# Designing an antibody Fv against a Rhizobium DUF6894 protein

The target is the DUF6894 domain-containing protein from Rhizobium sp. NFR07: MQIFHFNVIYPNKIIPDLEGSAFSDHADAQREAFRSLCSIVANDVEKGRRIEVRQIDVLAPDGSKLHSVTLAELITAVVPFDDDLFFSEVAEQLTRTGELDA

The starting Fv, numbered sequentially along each chain: VH: QVQLVQSGAEVKKPGSSVKVSCKASGGILIPHHISWVRQAPGQGLEWMGWINTFNGKTNYAQKFQGRVIITADESSNTAYMELNSLKSEDTAVYYCAKIYIEITFRRGYYYTSNLDIWGQGTMVTVSS VL: DIVLTQTPLSLPVSLGDQASISCRSSQSVSSPRVKNALHWYLQKPGQSPKLLIYKVSNRASGVPDRFSGSGSGTDFTLKISRVEAEDLGVYFCSQAGPGLRTTFGAGTKLELK

Predicted structure:
Amino acid sequence: MQIFHFNVIYPNKIIPDLEGSAFSDHADAQREAFRSLCSIVANDVEKGRRIEVRQIDVLAPDGSKLHSVTLAELITAVVPFDDDLFFSEVAEQLTRTGELDA
Amino acid sequence: QVQLVQSGAEVKKPGSSVKVSCKASGGILIPHHISWVRQAPGQGLEWMGWINTFNGKTNYAQKFQGRVIITADESSNTAYMELNSLKSEDTAVYYCAKIYIEITFRRGYYYTSNLDIWGQGTMVTVSS
Amino acid sequence: DIVLTQTPLSLPVSLGDQASISCRSSQSVSSPRVKNALHWYLQKPGQSPKLLIYKVSNRASGVPDRFSGSGSGTDFTLKISRVEAEDLGVYFCSQAGPGLRTTFGAGTKLELK
């Protein structure tokens, strides 16, 4: 068992994990970091909050960064790239809000 | 940096099946999309399909629809490609590769993708 | 699916030469949902392919600046300003379209005269 720390990164702040958690290896810690990111985003969506989290950094006890799991990775995992209807609906919604200018 | 390590070479008889593994090391497989590409001796690259390792959804090239099954196993950190009803023309090196995706939410919803990390390849020989 | 036609299929060179490889697509590589997704891969002898150029003109990490990509619409070009021995191999253009569906050109073998 080895201790890992999970710092949650926002645009303007970092929420440090001072206690850390024990995992059998680096891969298990990385999987938990991804699950934690999913939970943060799911909670924000449930409560109607803006999704502002950017990533969770997985750190060794000496503070060195071992890995990051990112919001971009989560989003690309859940977007249905082979569903043309989904893309059409999203584009219509964004056009109505006036947020679709390049 | 994640690396993709594939299973060893295989020799198969026509009509049988092969299952090639692709293990992520130095990182985790989830939530990446993993693509499978093959290359017959002296020939070019041929895309076979991909899997979304987060939800298990697959997309297959028409040529392989009905013969290929792509899967992923989170606990072993491994993706698999199974090709059934093998023929001599299926003799090839089979690669797995990670799909890198950039997505933009500007004036519509659009993206681009490429294959940024490749496994070392697995030779599959189909002979009588 | 989009068909990519590479020319030439074989390109004999001397070291220090400039090399130019063409890739033509059967239709535009841009669509309402997919942005100019034309890429180049290099497969050196005995190795797996590696990403060389992405999104027409962007060099992948570690790729020397003697490599450049250009083009738009259906016509794309890869240039090597000064061929070195490590550049020998097969170059593939590739496109990833809607649904992350990928096609490849037939490849161009860059080899010594």

All structures and binding effects here are computational predictions, not experimental measurements.

## Step 1: Heavy Asn52 to Leu and Phe54 to Asn

Do these CDR-H2 mutations enhance binding?

Prediction: No, they reduce it sharply. Heavy Asn52 hydrogen-bonds to the backbone of target Ala77, while heavy Phe54 rests against target Phe34, Ala77 and Val78. The variant cannot be placed reliably, plausibly because leucine's side chain cannot make that bond and asparagine suits a greasy patch poorly.

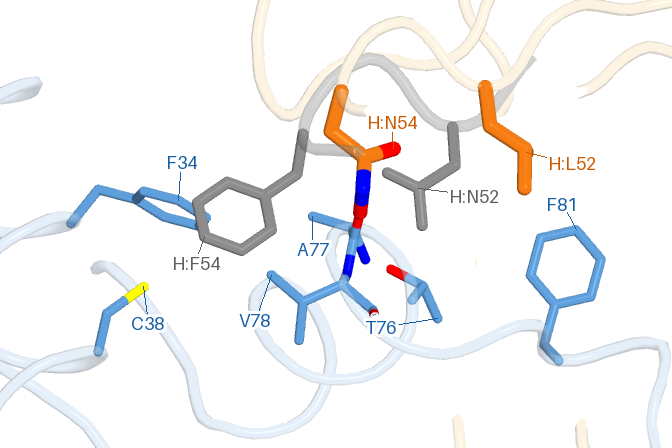
Heavy Asn52 to Leu and Phe54 to Asn, old side chains gray and new ones orange, with target Phe34, Ala77 and Val78 in blue. Each close-up shows one of several predicted models, with close polar atoms joined by dashes; some don't hold up in repeat predictions, and the text doesn't count them.

## Step 2: Heavy Pro31 to His; light Gly99 to Arg

Imagine the running best with just these mutations. How would its affinity compare?

Prediction: Lower. Heavy Pro31 in CDR-H1 nestles against target Phe34, Glu73 and Ala77, and light Gly99 in CDR-L3 makes a backbone-to-backbone hydrogen bond with target Phe81. Either replacement might disturb the fit, but the variant's pose is too uncertain to tell.

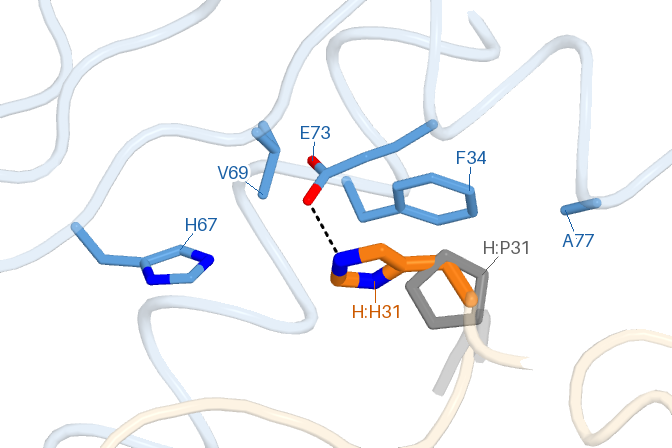
Heavy Pro31 to His beside target Phe34, Glu73 and Ala77.

## Step 3: Heavy Pro31 to Phe and Arg106 to Trp

Good idea or bad idea for binding?

Prediction: Bad idea; binding drops. Heavy Arg106 in CDR-H3 only grazes target Leu100, and no dependable pose emerges. A bulky ring may crowd heavy position 31, though neither mutation is tested alone.

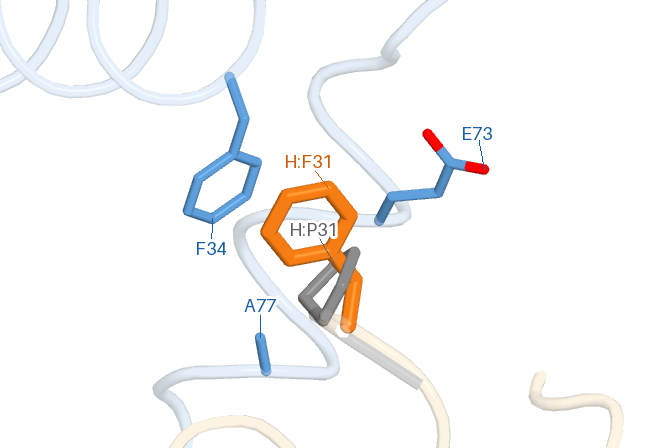
Heavy Pro31 to Phe beside target Phe34, Glu73 and Ala77.

## Step 4: Light Pro32 to Tyr

True or false: this CDR-L1 mutation strengthens binding.

Prediction: False; binding is essentially unchanged. The proline has no lasting target contact, and the tyrosine merely brushes target Phe87 and Ser88, probably burying little surface.

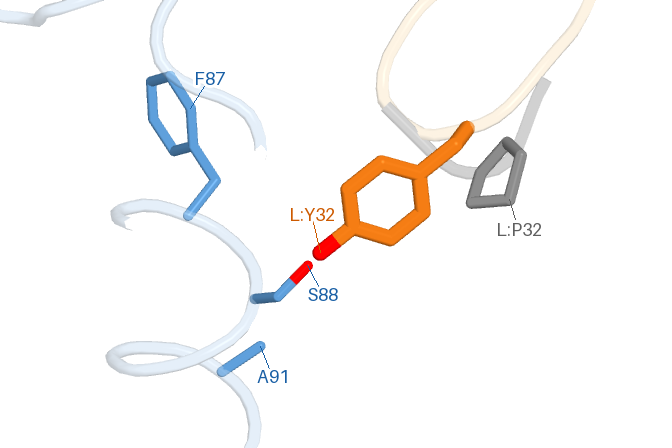
Light Pro32 to Tyr near target Phe87 and Ser88.

## Step 5: Heavy Pro31 to Thr, His32 to Lys and Thr58 to Arg; light Gly99 to Tyr

Does this combination enhance binding?

Prediction: No, binding is about the same. The pose shifts. Heavy Thr31 keeps target Phe34 and Glu73 but loses Ala77, and heavy Lys32 turns a faint touch on Glu73 into a salt bridge.

Heavy position 58 loses its slight contact with target Asp82, which light Tyr99 now leans on in place of the bond to Phe81. Heavy Tyr100 reaches target Asp101 and Ala102. Gains and losses may cancel.

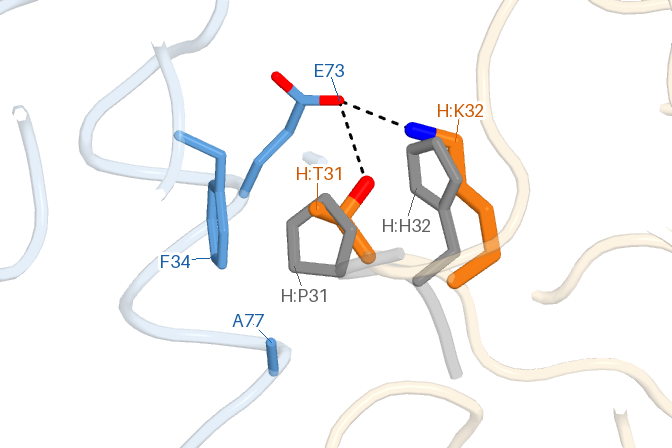
Heavy Pro31 to Thr and His32 to Lys with target Phe34, Glu73 and Ala77.

## Step 6: Heavy Ile28 to His, Phe54 to Leu, Thr58 to Lys and Tyr111 to Asn

How would this variant's affinity compare with the running best?

Prediction: Much lower. Heavy Ile28 lies along target Ala27, Gln30 and Arg31, and heavy Tyr111 in CDR-H3 meets target Phe81. Both become more polar while heavy position 54 loses its ring, so lost packing is a likely cause. The new pose is unresolved.

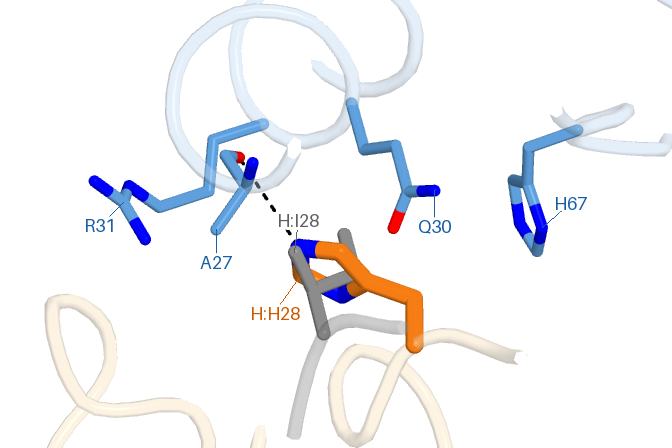
Heavy Ile28 to His beside target Ala27, Gln30 and Arg31.

## Step 7: Heavy Arg107 to Pro

Is this CDR-H3 mutation a good idea or a bad one?

Prediction: Neither, really; binding holds steady. The arginine only skims target Leu100, so little seems lost when proline makes no stable contact.

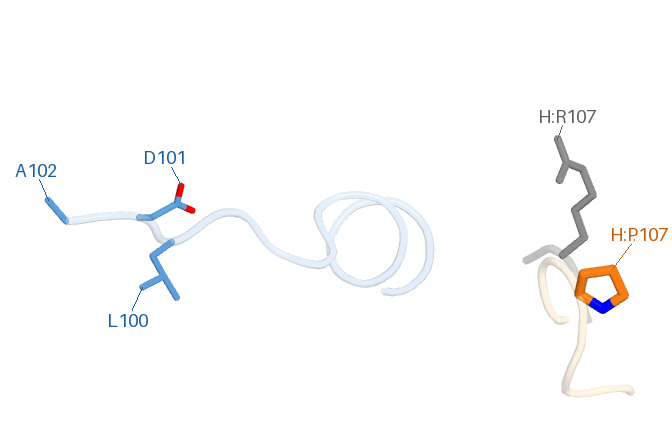
Heavy Arg107 to Pro near target Leu100, Asp101 and Ala102.

## Step 8: Heavy Asn52 to Asp, Tyr109 to Ile and Tyr111 to Trp; light Arg33 to Asp

True or false: these mutations strengthen binding.

Prediction: False; binding gets far weaker. Heavy Tyr109 covers target Val79, Phe87 and Val90, and light Arg33 also meets Phe87. No reliable pose remains. Reshaping the aromatic contacts may hurt, as may aspartate's inability to donate a side-chain hydrogen bond to target Ala77.

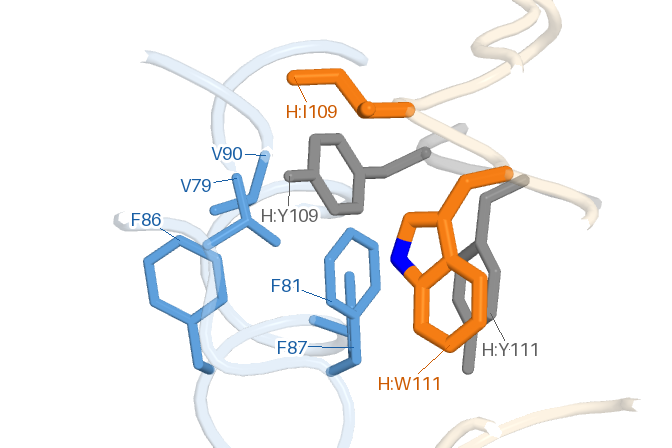
Heavy Tyr109 to Ile and Tyr111 to Trp, laid onto the earlier pose, with target Val79, Phe81, Phe87 and Val90.

## Step 9: Heavy Lys57 to His

Does this CDR-H2 mutation enhance binding?

Prediction: Yes, it does. Lysine's salt bridge with target Asp82 gives way to a hydrogen bond from histidine. Heavy Asn59 now bonds to Asp82 too, although heavy Pro31 loses target Ala77. The shorter side chain may let its neighbor share the carboxylate. This becomes the running best.

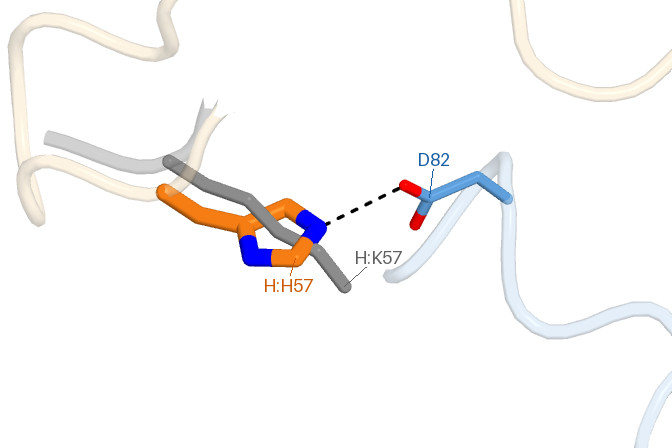
Heavy Lys57 to His beside target Asp82.

## Step 10: Heavy Ile101 to Gln and Ile103 to Ala; light Arg33 to Ile and Leu100 to Phe

Picture the running best with these mutations. Where does its affinity land?

Prediction: Far lower. Both CDR-H3 isoleucines contact target Thr76, and heavy Ile101 and light Leu100 flank target Phe81. Light Arg33 is by now only a marginal contact. The variant has no trustworthy pose, perhaps because changes in polarity and size disrupt this hydrophobic cluster.

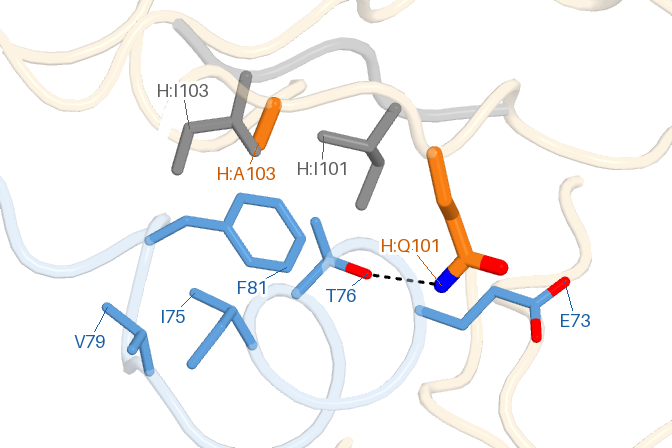
Heavy Ile101 to Gln and Ile103 to Ala near target Thr76 and Phe81.

## Step 11: Heavy Gly27 to Pro, Phe54 to Gly, Arg107 to Lys and Tyr111 to Phe

For binding, good idea or bad?

Prediction: Bad idea; binding falls steeply. Heavy Gly27 and Arg107 hardly reach the target, and heavy position 111 stays aromatic. Glycine, however, removes the ring lying against target Phe34, Cys38, Ala77 and Val78. That is the likeliest cause, though the uncertain pose cannot confirm it.

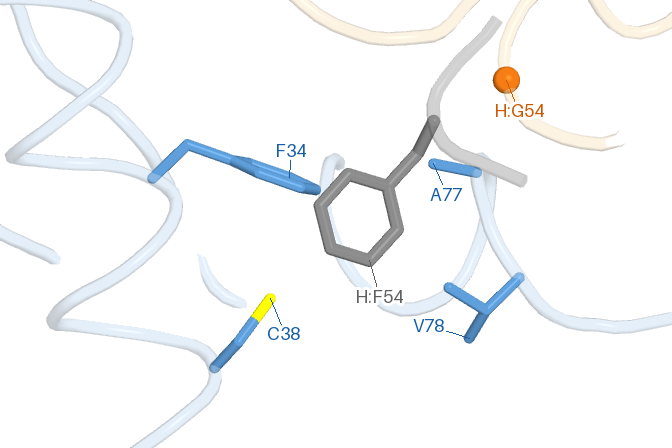
Heavy Phe54 to Gly with target Phe34, Cys38, Ala77 and Val78.

## Step 12: Light Pro32 to Tyr

True or false: with heavy His57 present, this mutation strengthens binding.

Prediction: False; binding is practically unchanged. The tyrosine now settles against target Phe87, which proline does not hold, yet the added contact brings no clear benefit.

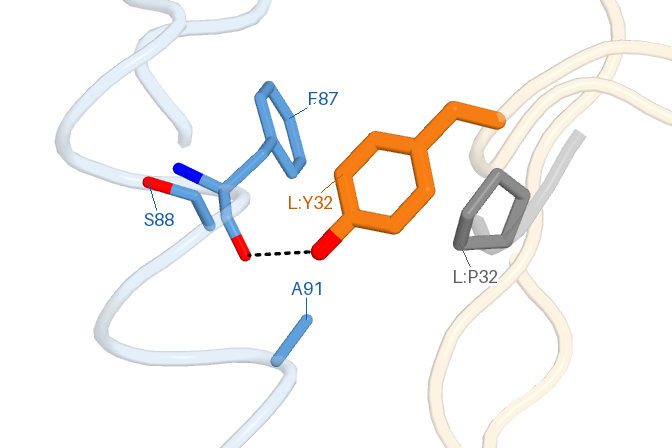
Light Pro32 to Tyr beside target Phe87, Ser88 and Ala91.

## Step 13: Light Pro98 to Asn

Does this CDR-L3 mutation enhance binding?

Prediction: No, binding stays about level. Neither residue engages the target steadily. Heavy framework Glu74 gains a salt bridge with target Arg31, without apparent advantage.

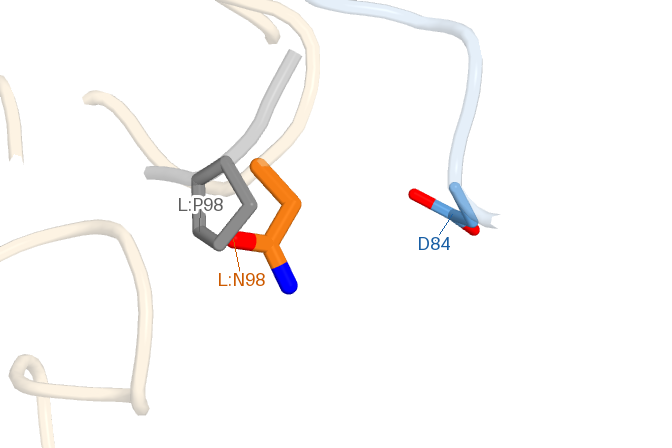
Light Pro98 to Asn with target Asp84.

## Step 14: Heavy Arg107 to Ser, Tyr109 to Trp and Tyr111 to Ala; light Leu100 to Thr

Suppose only these mutations are added. How would affinity compare?

Prediction: Much lower. Heavy Tyr111 and light Leu100 both shrink, probably uncovering target Phe81, while tryptophan enlarges the ring facing target Val79 and Phe87. With no convincing pose, their effects cannot be separated.

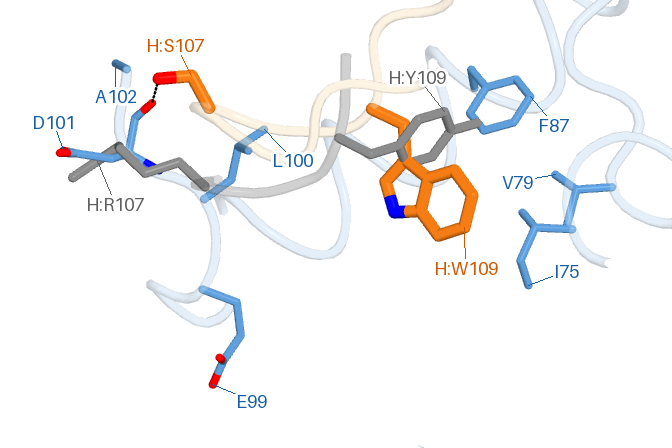
Heavy Tyr109 to Trp and Arg107 to Ser with target Val79, Phe87 and Glu99.

## Step 15: Heavy His32 to Tyr; light Arg33 to Tyr

Are these tyrosines a good idea or a bad one?

Prediction: Good idea; affinity rises. Both old residues make only glancing contact. Heavy Tyr32 presses against target Glu73 and hydrogen-bonds to it, while light Tyr33 lies across target Phe87, Ser88 and Ala91. A ring with a hydroxyl plausibly suits both partly polar sites, though neither mutation is isolated.

Heavy Pro31 regains target Ala77 and heavy His33 regains target Phe81, while heavy Asn59 loses some contact with Asp82. Both tyrosines join the running best.

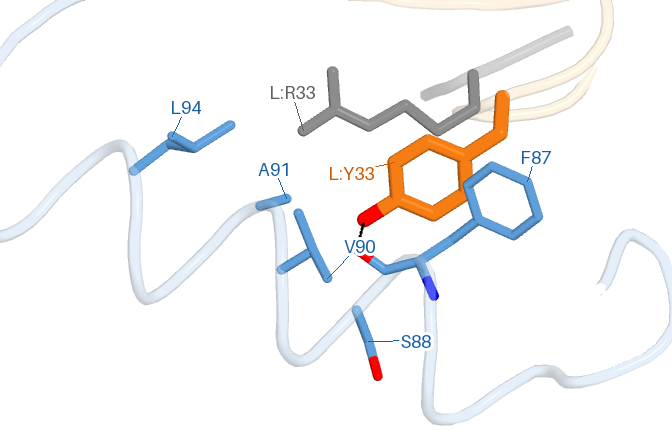
Light Arg33 to Tyr beside target Phe87, Ser88 and Ala91.

## Step 16: Heavy Ile30 to Leu, Tyr100 to His and Asn114 to Val; light Ser31 to Thr

True or false: this set strengthens binding.

Prediction: True, binding improves. Heavy Leu30 meets target Phe34 just as isoleucine does, and the other positions have no lasting target contact before or after. Heavy Phe54 picks up target Cys38, but the contacts do not fully explain the gain. All four mutations carry forward.

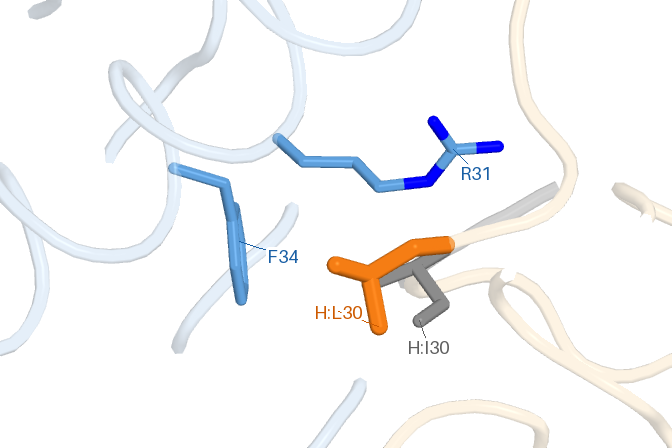
Heavy Ile30 to Leu beside target Arg31 and Phe34.

## Step 17: Heavy Arg106 to Ser

Does this CDR-H3 mutation enhance binding?

Prediction: No, binding is essentially unaltered. Neither side chain holds the target, so the running best stands.

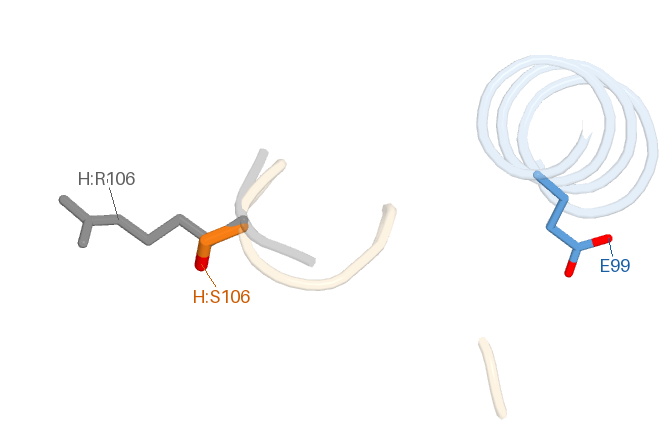
Heavy Arg106 to Ser with target Glu99.

## The overall best design

The best design combines the mutations of steps 9, 15 and 16: VH: QVQLVQSGAEVKKPGSSVKVSCKASGGILLPYHISWVRQAPGQGLEWMGWINTFNGHTNYAQKFQGRVIITADESSNTAYMELNSLKSEDTAVYYCAKIHIEITFRRGYYYTSVLDIWGQGTMVTVSS VL: DIVLTQTPLSLPVSLGDQASISCRSSQSVSTPYVKNALHWYLQKPGQSPKLLIYKVSNRASGVPDRFSGSGSGTDFTLKISRVEAEDLGVYFCSQAGPGLRTTFGAGTKLELK

It is predicted to bind far better than the start, with moderate confidence in the interface.

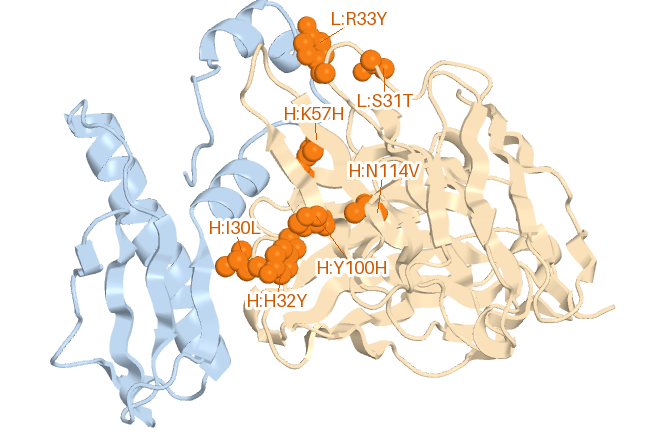
The final complex, target pale blue and binder pale orange, with side chains that differ from the start as orange spheres.

## What this target wants

The predictions favor hydrophobic cover for the target's phenylalanines. Heavy Leu30, Pro31 and Phe54 gather around target Phe34, with heavy Ile28 on the same helix. Heavy Ile101, Ile103, Tyr111 and light Leu100 surround target Phe81, and heavy Tyr109 and light Tyr33 offer rings to target Phe87.

They also favor hydrogen-bond donors: heavy Asn52 for the backbone of target Ala77, heavy Tyr32 for target Glu73, and heavy His57 and Asn59 for target Asp82. An added salt bridge does not guarantee a predicted gain.

The models argue against bulky rings at heavy position 31, replacing heavy Asn52 or Phe54, and thinning the cluster around target Phe81, although these warnings all come from combined mutations. The single changes tried at heavy positions 106 and 107 and light positions 32 and 98 make little predicted difference.